Recognition of ClpS by a designed nanobody

The target is the bacterial ATP-dependent Clp protease adapter protein ClpS.

Target sequence: MDRKKTPYMAKPLADDETREKDRLAPLYWVVMHNDPVTTMDFVVNIIMKVFSIDYNDAVDIMYNIHNDGLEYITLMPLERAEMKVEQVHLAARRLNYPLTCTIEPEQA

Starting nanobody, numbered sequentially along the chain: QLQLVESGGGLVQAGGSLRLSCTASGSTRIMGWFRQGPGKEREFVAVIIWSDGDTYYVDSVKGRFTISRDNAKNTLYLQMNSLKSEDTAVYYCAARSRPSARKRYWGKGTRVTVSS

All structures and changes in binding described here are computed predictions, not measurements.

Candidate 1. R104W replaces an arginine in the binder's third recognition loop, CDR3, that forms a salt bridge with target Glu106. Per the model, recognition of the target probably stays about the same, and the starting sequence remains the working design. Trp104 lies against target Leu75 and Glu106 and hydrogen bonds to the latter. The binder shifts, losing the salt bridge from its Arg29 to target Asp57, while its Arg98 and Arg102 pair with target Asp57 and Asp68, respectively. Gains and losses appear to cancel.

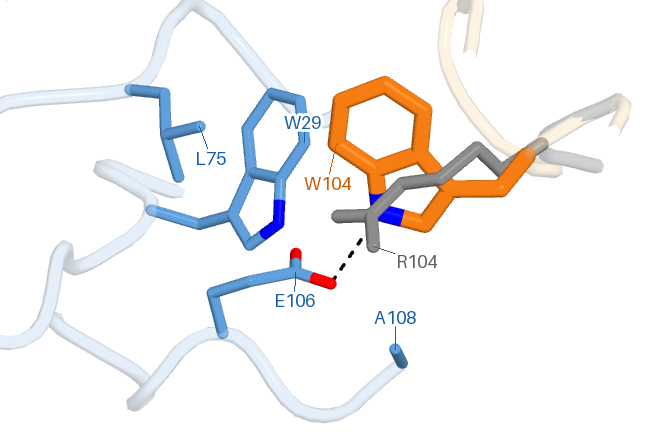
R104W near target Trp29, Leu75, Glu106 and Ala108, with the old binder laid onto the new pose, the old side chain gray, the new one orange and target residues blue. Dashes in these pictures mark polar contacts in a single prediction; the text follows the consensus of the predictions, so the two can differ.

Candidate 2. P99L replaces a CDR3 proline that only grazes target Trp29 and Ile73. The predicted strength of binding holds steady, and the replacement is not kept. Leu99 finds no lasting partner. The binder moves, its Arg98 pairing with target Asp57 and Asp60 as its Arg29 gives up Asp57. A larger nonpolar side chain presumably offers little when it has no surface to cover.

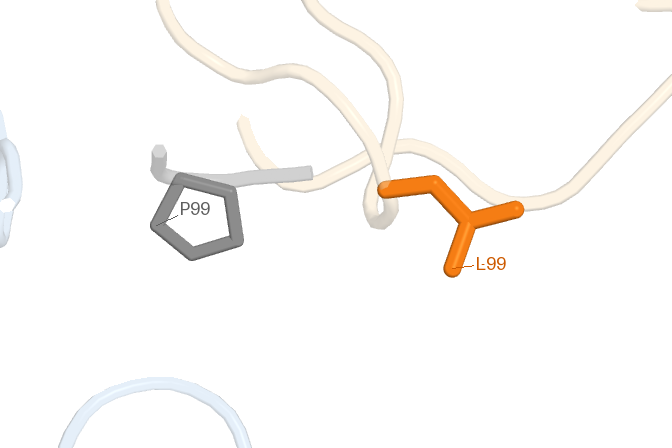
P99L, with the old binder laid onto the new pose and no target residue close enough to draw.

Candidate 3. I30V shortens an isoleucine in the binder's first recognition loop, CDR1, that rests on Leu75 in a target strand. The computed outcome for engagement is a loss, so Ile30 stays. The variant cannot be placed reliably on the target, leaving its contacts unknown. Since valine is just one carbon smaller, the fit against target Leu75 may depend on the full reach of isoleucine.

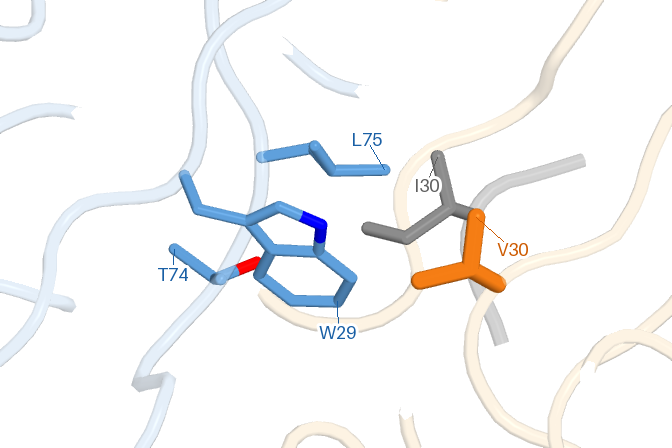
I30V with target Trp29, Thr74 and Leu75.

Candidate 4. I30K and S51T alter the binder's contact with target Leu75 and a serine in its second loop, CDR2, that touches target Ile53. In the model, the pair probably impairs recognition severely, and neither is retained. No dependable binding geometry emerges. Placing a lysine charge against a nonpolar surface is a plausible cause, although the extra methyl group of threonine could also interfere, and the two effects cannot be separated.

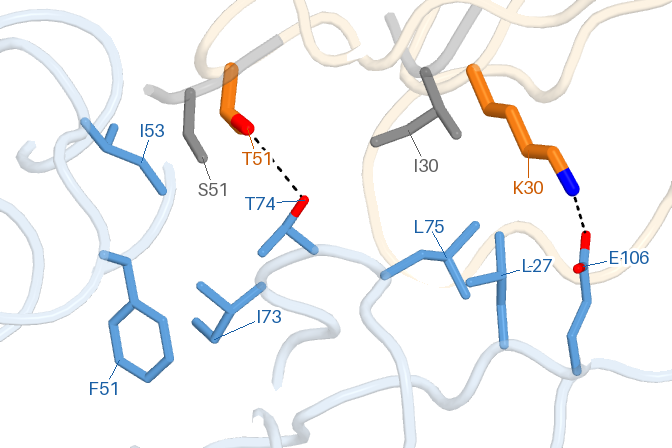
I30K and S51T with target Leu27, Phe51, Ile53, Ile73, Thr74, Leu75 and Glu106.

Candidate 5. R98E and P99E put two acids into CDR3, where Arg98 lightly touches target Glu71 and Pro99 brushes target Trp29 and Ile73. The expected strength of binding shrinks sharply, and the working design is unchanged. The position of the variant on the target is uncertain. Charge repulsion is a reasonable inference, because this loop lies near an acidic region of the target that includes Asp57, Asp60 and Glu71.

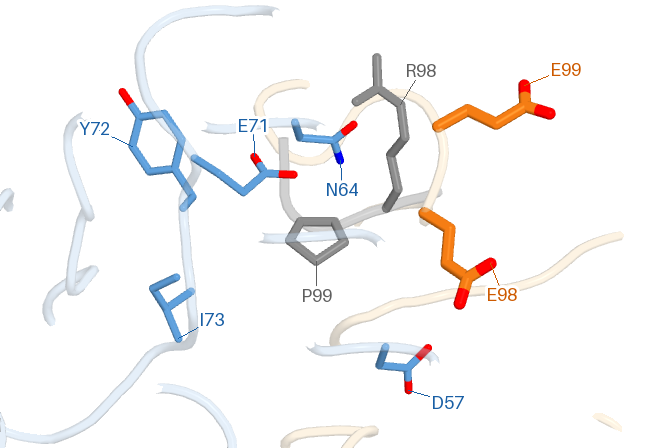
R98E and P99E, laid onto the earlier design's pose, with target Asp57, Asn64, Glu71, Tyr72 and Ile73.

Candidate 6. I49M replaces an isoleucine at the start of CDR2 that has marginal contact with target Leu75. The predicted result is essentially no change in engagement, and Ile49 remains. Met49 skims target Leu75, Met76 and Pro77, while binder Phe34 gains a contact with target Leu24. The flexible methionine seems to be accommodated without burying enough surface to matter.

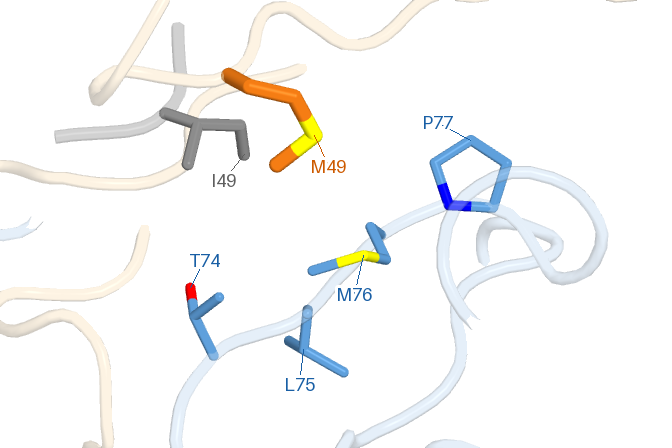
I49M with target Thr74, Leu75, Met76 and Pro77.

Candidate 7. P99N puts a polar amide in place of the CDR3 proline that sits loosely beside target Trp29 and Ile73. Per the model, it probably leaves recognition intact, and it is not adopted. Asn99 only grazes target Asn64 and Glu71. In a shifted pose, binder Arg98 takes over from Arg29 as the partner of target Asp57, and binder Ala101 meets target Trp29. As with leucine, contacts appear to be rearranged without net benefit.

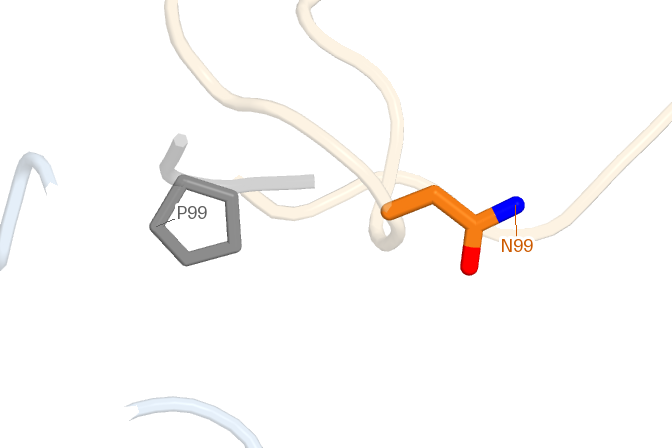
P99N, with the old binder laid onto the new pose and no target residue near enough to show.

Candidate 8. R96Y replaces an arginine near the base of CDR3 that lies against Trp29 in a target strand. The predicted strength of binding grows, and this variant becomes the working design. Tyr96 keeps that contact and adds a hydrogen bond to target Glu106. In the binder's framework, Phe34 reaches target Asp22 and Leu24, and Phe44 also meets Leu24, while Val47 leaves target Leu27. An aromatic ring with a hydroxyl suits a site beside a tryptophan and a carboxylate, but the benefit could equally come from removing the arginine.

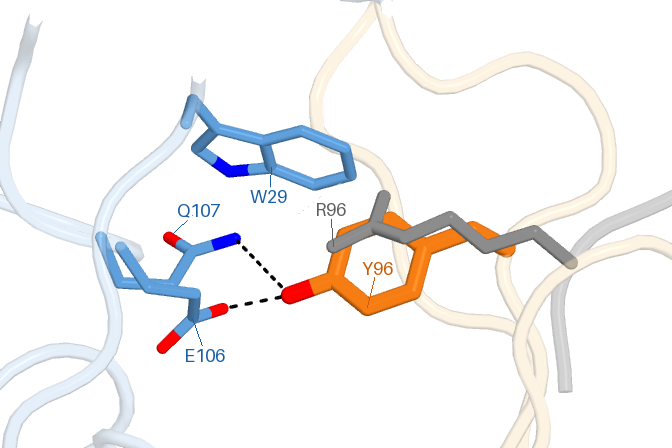
R96Y with target Trp29, Glu106 and Gln107.

Candidate 9. I30L and P99M replace binder Ile30, which now touches target Trp29 and Leu75, and binder Pro99, which now rests on that same tryptophan. The modelled outcome is a loss of engagement, and both are set aside. Leu30 retains only Leu75, and Met99 has no stable contact. Binder Arg29 gains links to target Glu71 and Tyr72, and binder Tyr96 meets target Leu75, but hydrogen bonds disappear between binder Trp50 and target Asp57 and between binder Ser100 and target Glu71. Poorer coverage of target Trp29 may explain the result, and either replacement could be responsible.

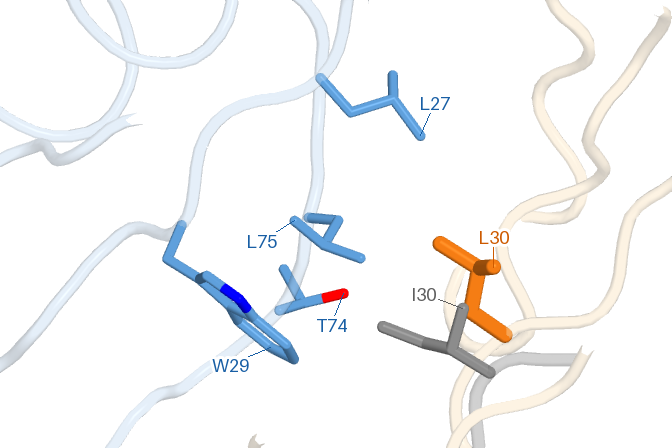
I30L with target Leu27, Trp29, Thr74 and Leu75.

Candidate 10. D54E lengthens a CDR2 acid that forms a salt bridge with Arg80 in a target helix. According to the model, it probably enhances recognition, and it joins the working design. Yet Glu54 makes only slight contact with Arg80. Binder Tyr56 gains target Met76, binder Arg104 moves its hydrogen bond from the backbone of target Asp22 to that of Gln107, and binder Phe34 releases target Asp22 and Leu24. The local contact does not explain the gain, which may reflect neighboring residues settling differently.

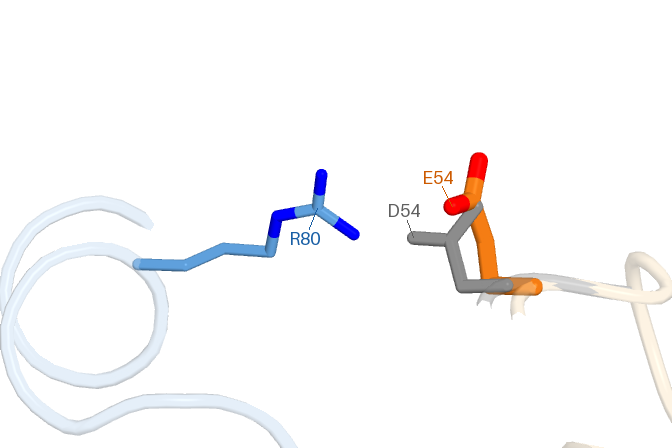
D54E with target Arg80.

Candidate 11. Y96S removes the binder ring that lies on target Trp29 and hydrogen bonds to target Glu106. The computed strength of binding persists, and the working design keeps Tyr96. Ser96 holds no steady contact, while binder Ala101 settles against target Tyr72. The tyrosine's contacts thus seem dispensable here, suggesting that the earlier gain at this position owes something to losing the bulk or charge of arginine.

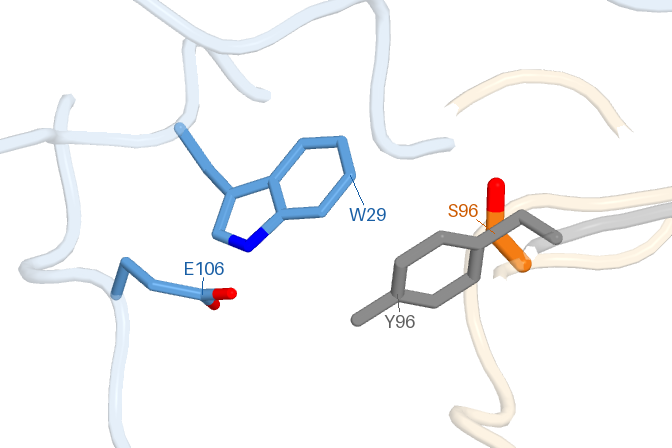
Y96S with target Trp29 and Glu106.

Candidate 12. Y56S replaces a tyrosine at the far edge of CDR2 that covers target Leu27, Met76 and Pro77 and hydrogen bonds to target Arg80. The predicted outcome is a large loss of engagement, so Tyr56 stays. Ser56 scarcely reaches Pro77, and binder Trp50 and Arg104 lose their hydrogen bonds to target Asp57 and Gln107, respectively. Serine retains a hydroxyl but cannot span this nonpolar patch, which points to the ring as an anchor.

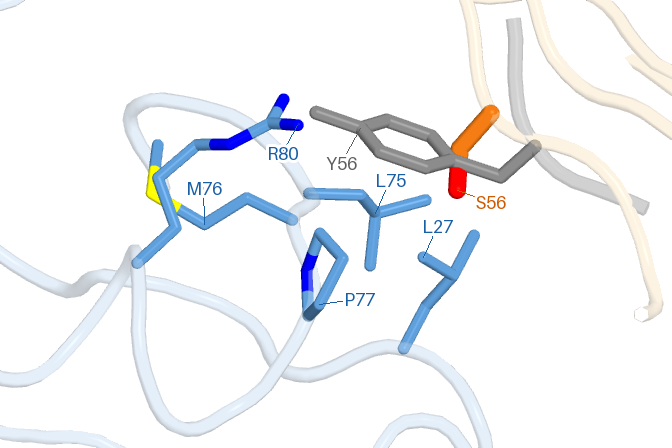
Y56S with target Leu27, Leu75, Met76, Pro77 and Arg80.

Candidate 13. W50Q and A101L change two loops at once. In CDR2, Trp50 touches target Ile53 and Asp57 and hydrogen bonds to the latter, while in CDR3, Ala101 has no consistent partner. Per the model, the pair probably improves recognition, and both are carried forward. Gln50 makes no lasting contact, but Leu101 lies against target Trp29 and Tyr72, and binder Arg29 gains a hydrogen bond to the backbone of target Ile73. Nonpolar packing on these aromatic residues plausibly outweighs the lost Trp50 contacts, though neither replacement is tested alone.

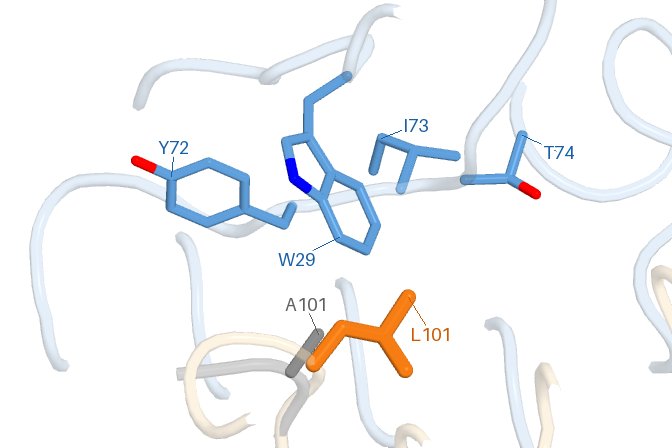
A101L with target Trp29, Tyr72, Ile73 and Thr74.

Candidate 14. P99L returns in a setting where the backbone of binder Pro99 hydrogen bonds to Asn64 in a target helix. The expected strength of binding grows, and Leu99 enters the working design. The backbone bond survives, binder Arg98 gains a salt bridge with target Asp60, and binder Arg102 comes against target Asp68. Removing the proline's constraint may let the loop present its arginines better. Because the same replacement is neutral in candidate 2, its value appears to depend on the changes adopted since.

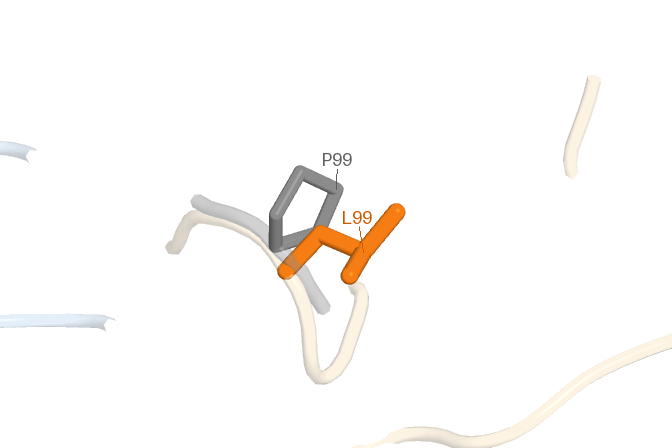
P99L, with no target residue close enough to draw.

Candidate 15. R29G removes a CDR1 side chain that lies along target Ile61 and hydrogen bonds to the backbone of target Ile73. The computed outcome for engagement is a large loss, and Arg29 is retained. Gly29 has no stable partner, and the binder shifts. Its Phe44 and Tyr96 find new contacts, but its Phe34 and Arg42 let go of target Ala108, and its Arg98 loses the salt bridge to target Asp60. Arg29 probably helps set the binder's orientation, and glycine may also loosen the loop.

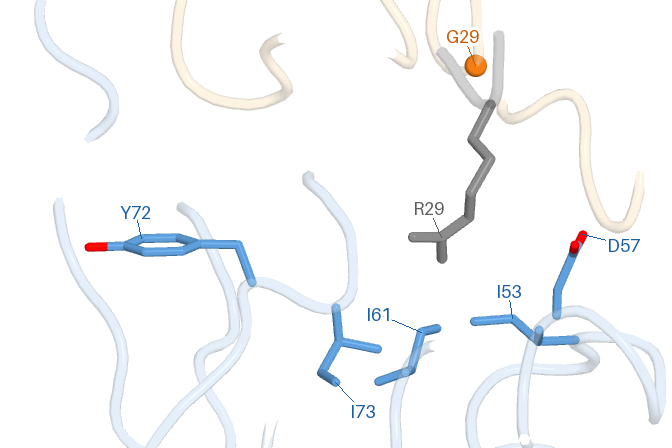
R29G with target Ile53, Asp57, Ile61, Tyr72 and Ile73.

Candidate 16. R29F and Y56N replace the binder arginine that engages target Ile61 and Ile73 and the tyrosine that covers target Leu27, Met76 and Pro77. In the model, they probably impair recognition greatly, and neither is kept. The pose changes, with Phe29 on target Trp29 and Asn56 lacking any steady contact. CDR3 picks up contacts with target Glu71, Ile73 and Leu75, but binder Ile30 leaves target Trp29 and the hold on target Ala108 is lost. Both positions are sensitive when changed singly, so both replacements may contribute.

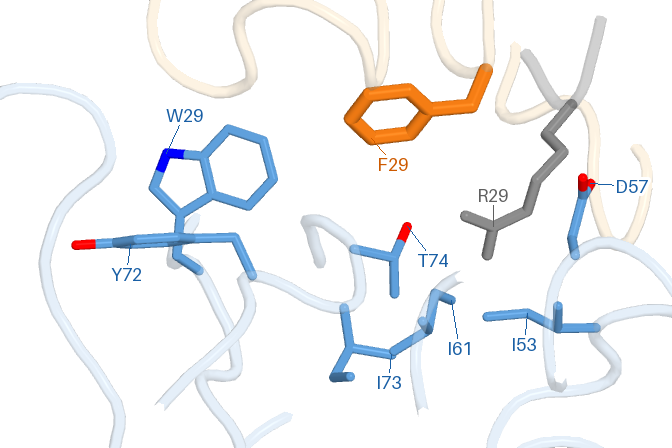
R29F with target Trp29, Ile53, Asp57, Ile61, Tyr72, Ile73 and Thr74.

The best design is candidate 14, which carries W50Q, D54E, R96Y, P99L and A101L. It is predicted to bind far better than the starting nanobody, and its interface is modelled with confidence.

Final sequence: QLQLVESGGGLVQAGGSLRLSCTASGSTRIMGWFRQGPGKEREFVAVIIQSDGETYYVDSVKGRFTISRDNAKNTLYLQMNSLKSEDTAVYYCAAYSRLSLRKRYWGKGTRVTVSS

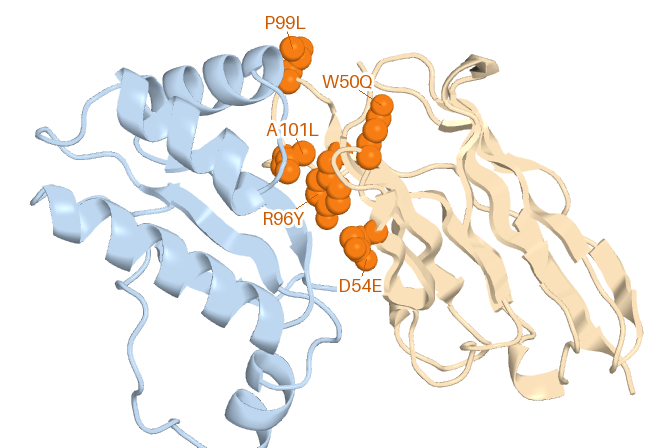
The whole final complex, with the target pale blue, the binder pale orange and the side chains that differ from the start as orange spheres.

Against ClpS, the predictions favor a binder that covers the nonpolar surface on and beside the target's strands. They call for a large ring such as tyrosine at binder position 56, over target Leu27, Met76 and Pro77, and isoleucine at position 30, against target Trp29 and Leu75. Leucine at 101 extends this coverage to target Tyr72, although its benefit is seen only together with glutamine at 50. At binder position 96, tyrosine is preferred to arginine, but serine serves about as well as tyrosine.

Around this core, the predictions favor arginine at binder position 29, reaching target Ile61 and the Ile73 backbone, and charges that complement the target. In the final model, binder Arg98 pairs with target Asp57 and Asp60, Arg102 with target Asp68, and Arg104 with target Glu106. Binder Asp52 and Glu54 both pair with target Arg80, with glutamate preferred to aspartate at 54. Leucine at binder position 99 helps only once the other adopted replacements are present. The changes to avoid in the binder are shrinking Tyr56, stripping away the Arg29 side chain, departing from isoleucine at 30, and placing acids together at 98 and 99.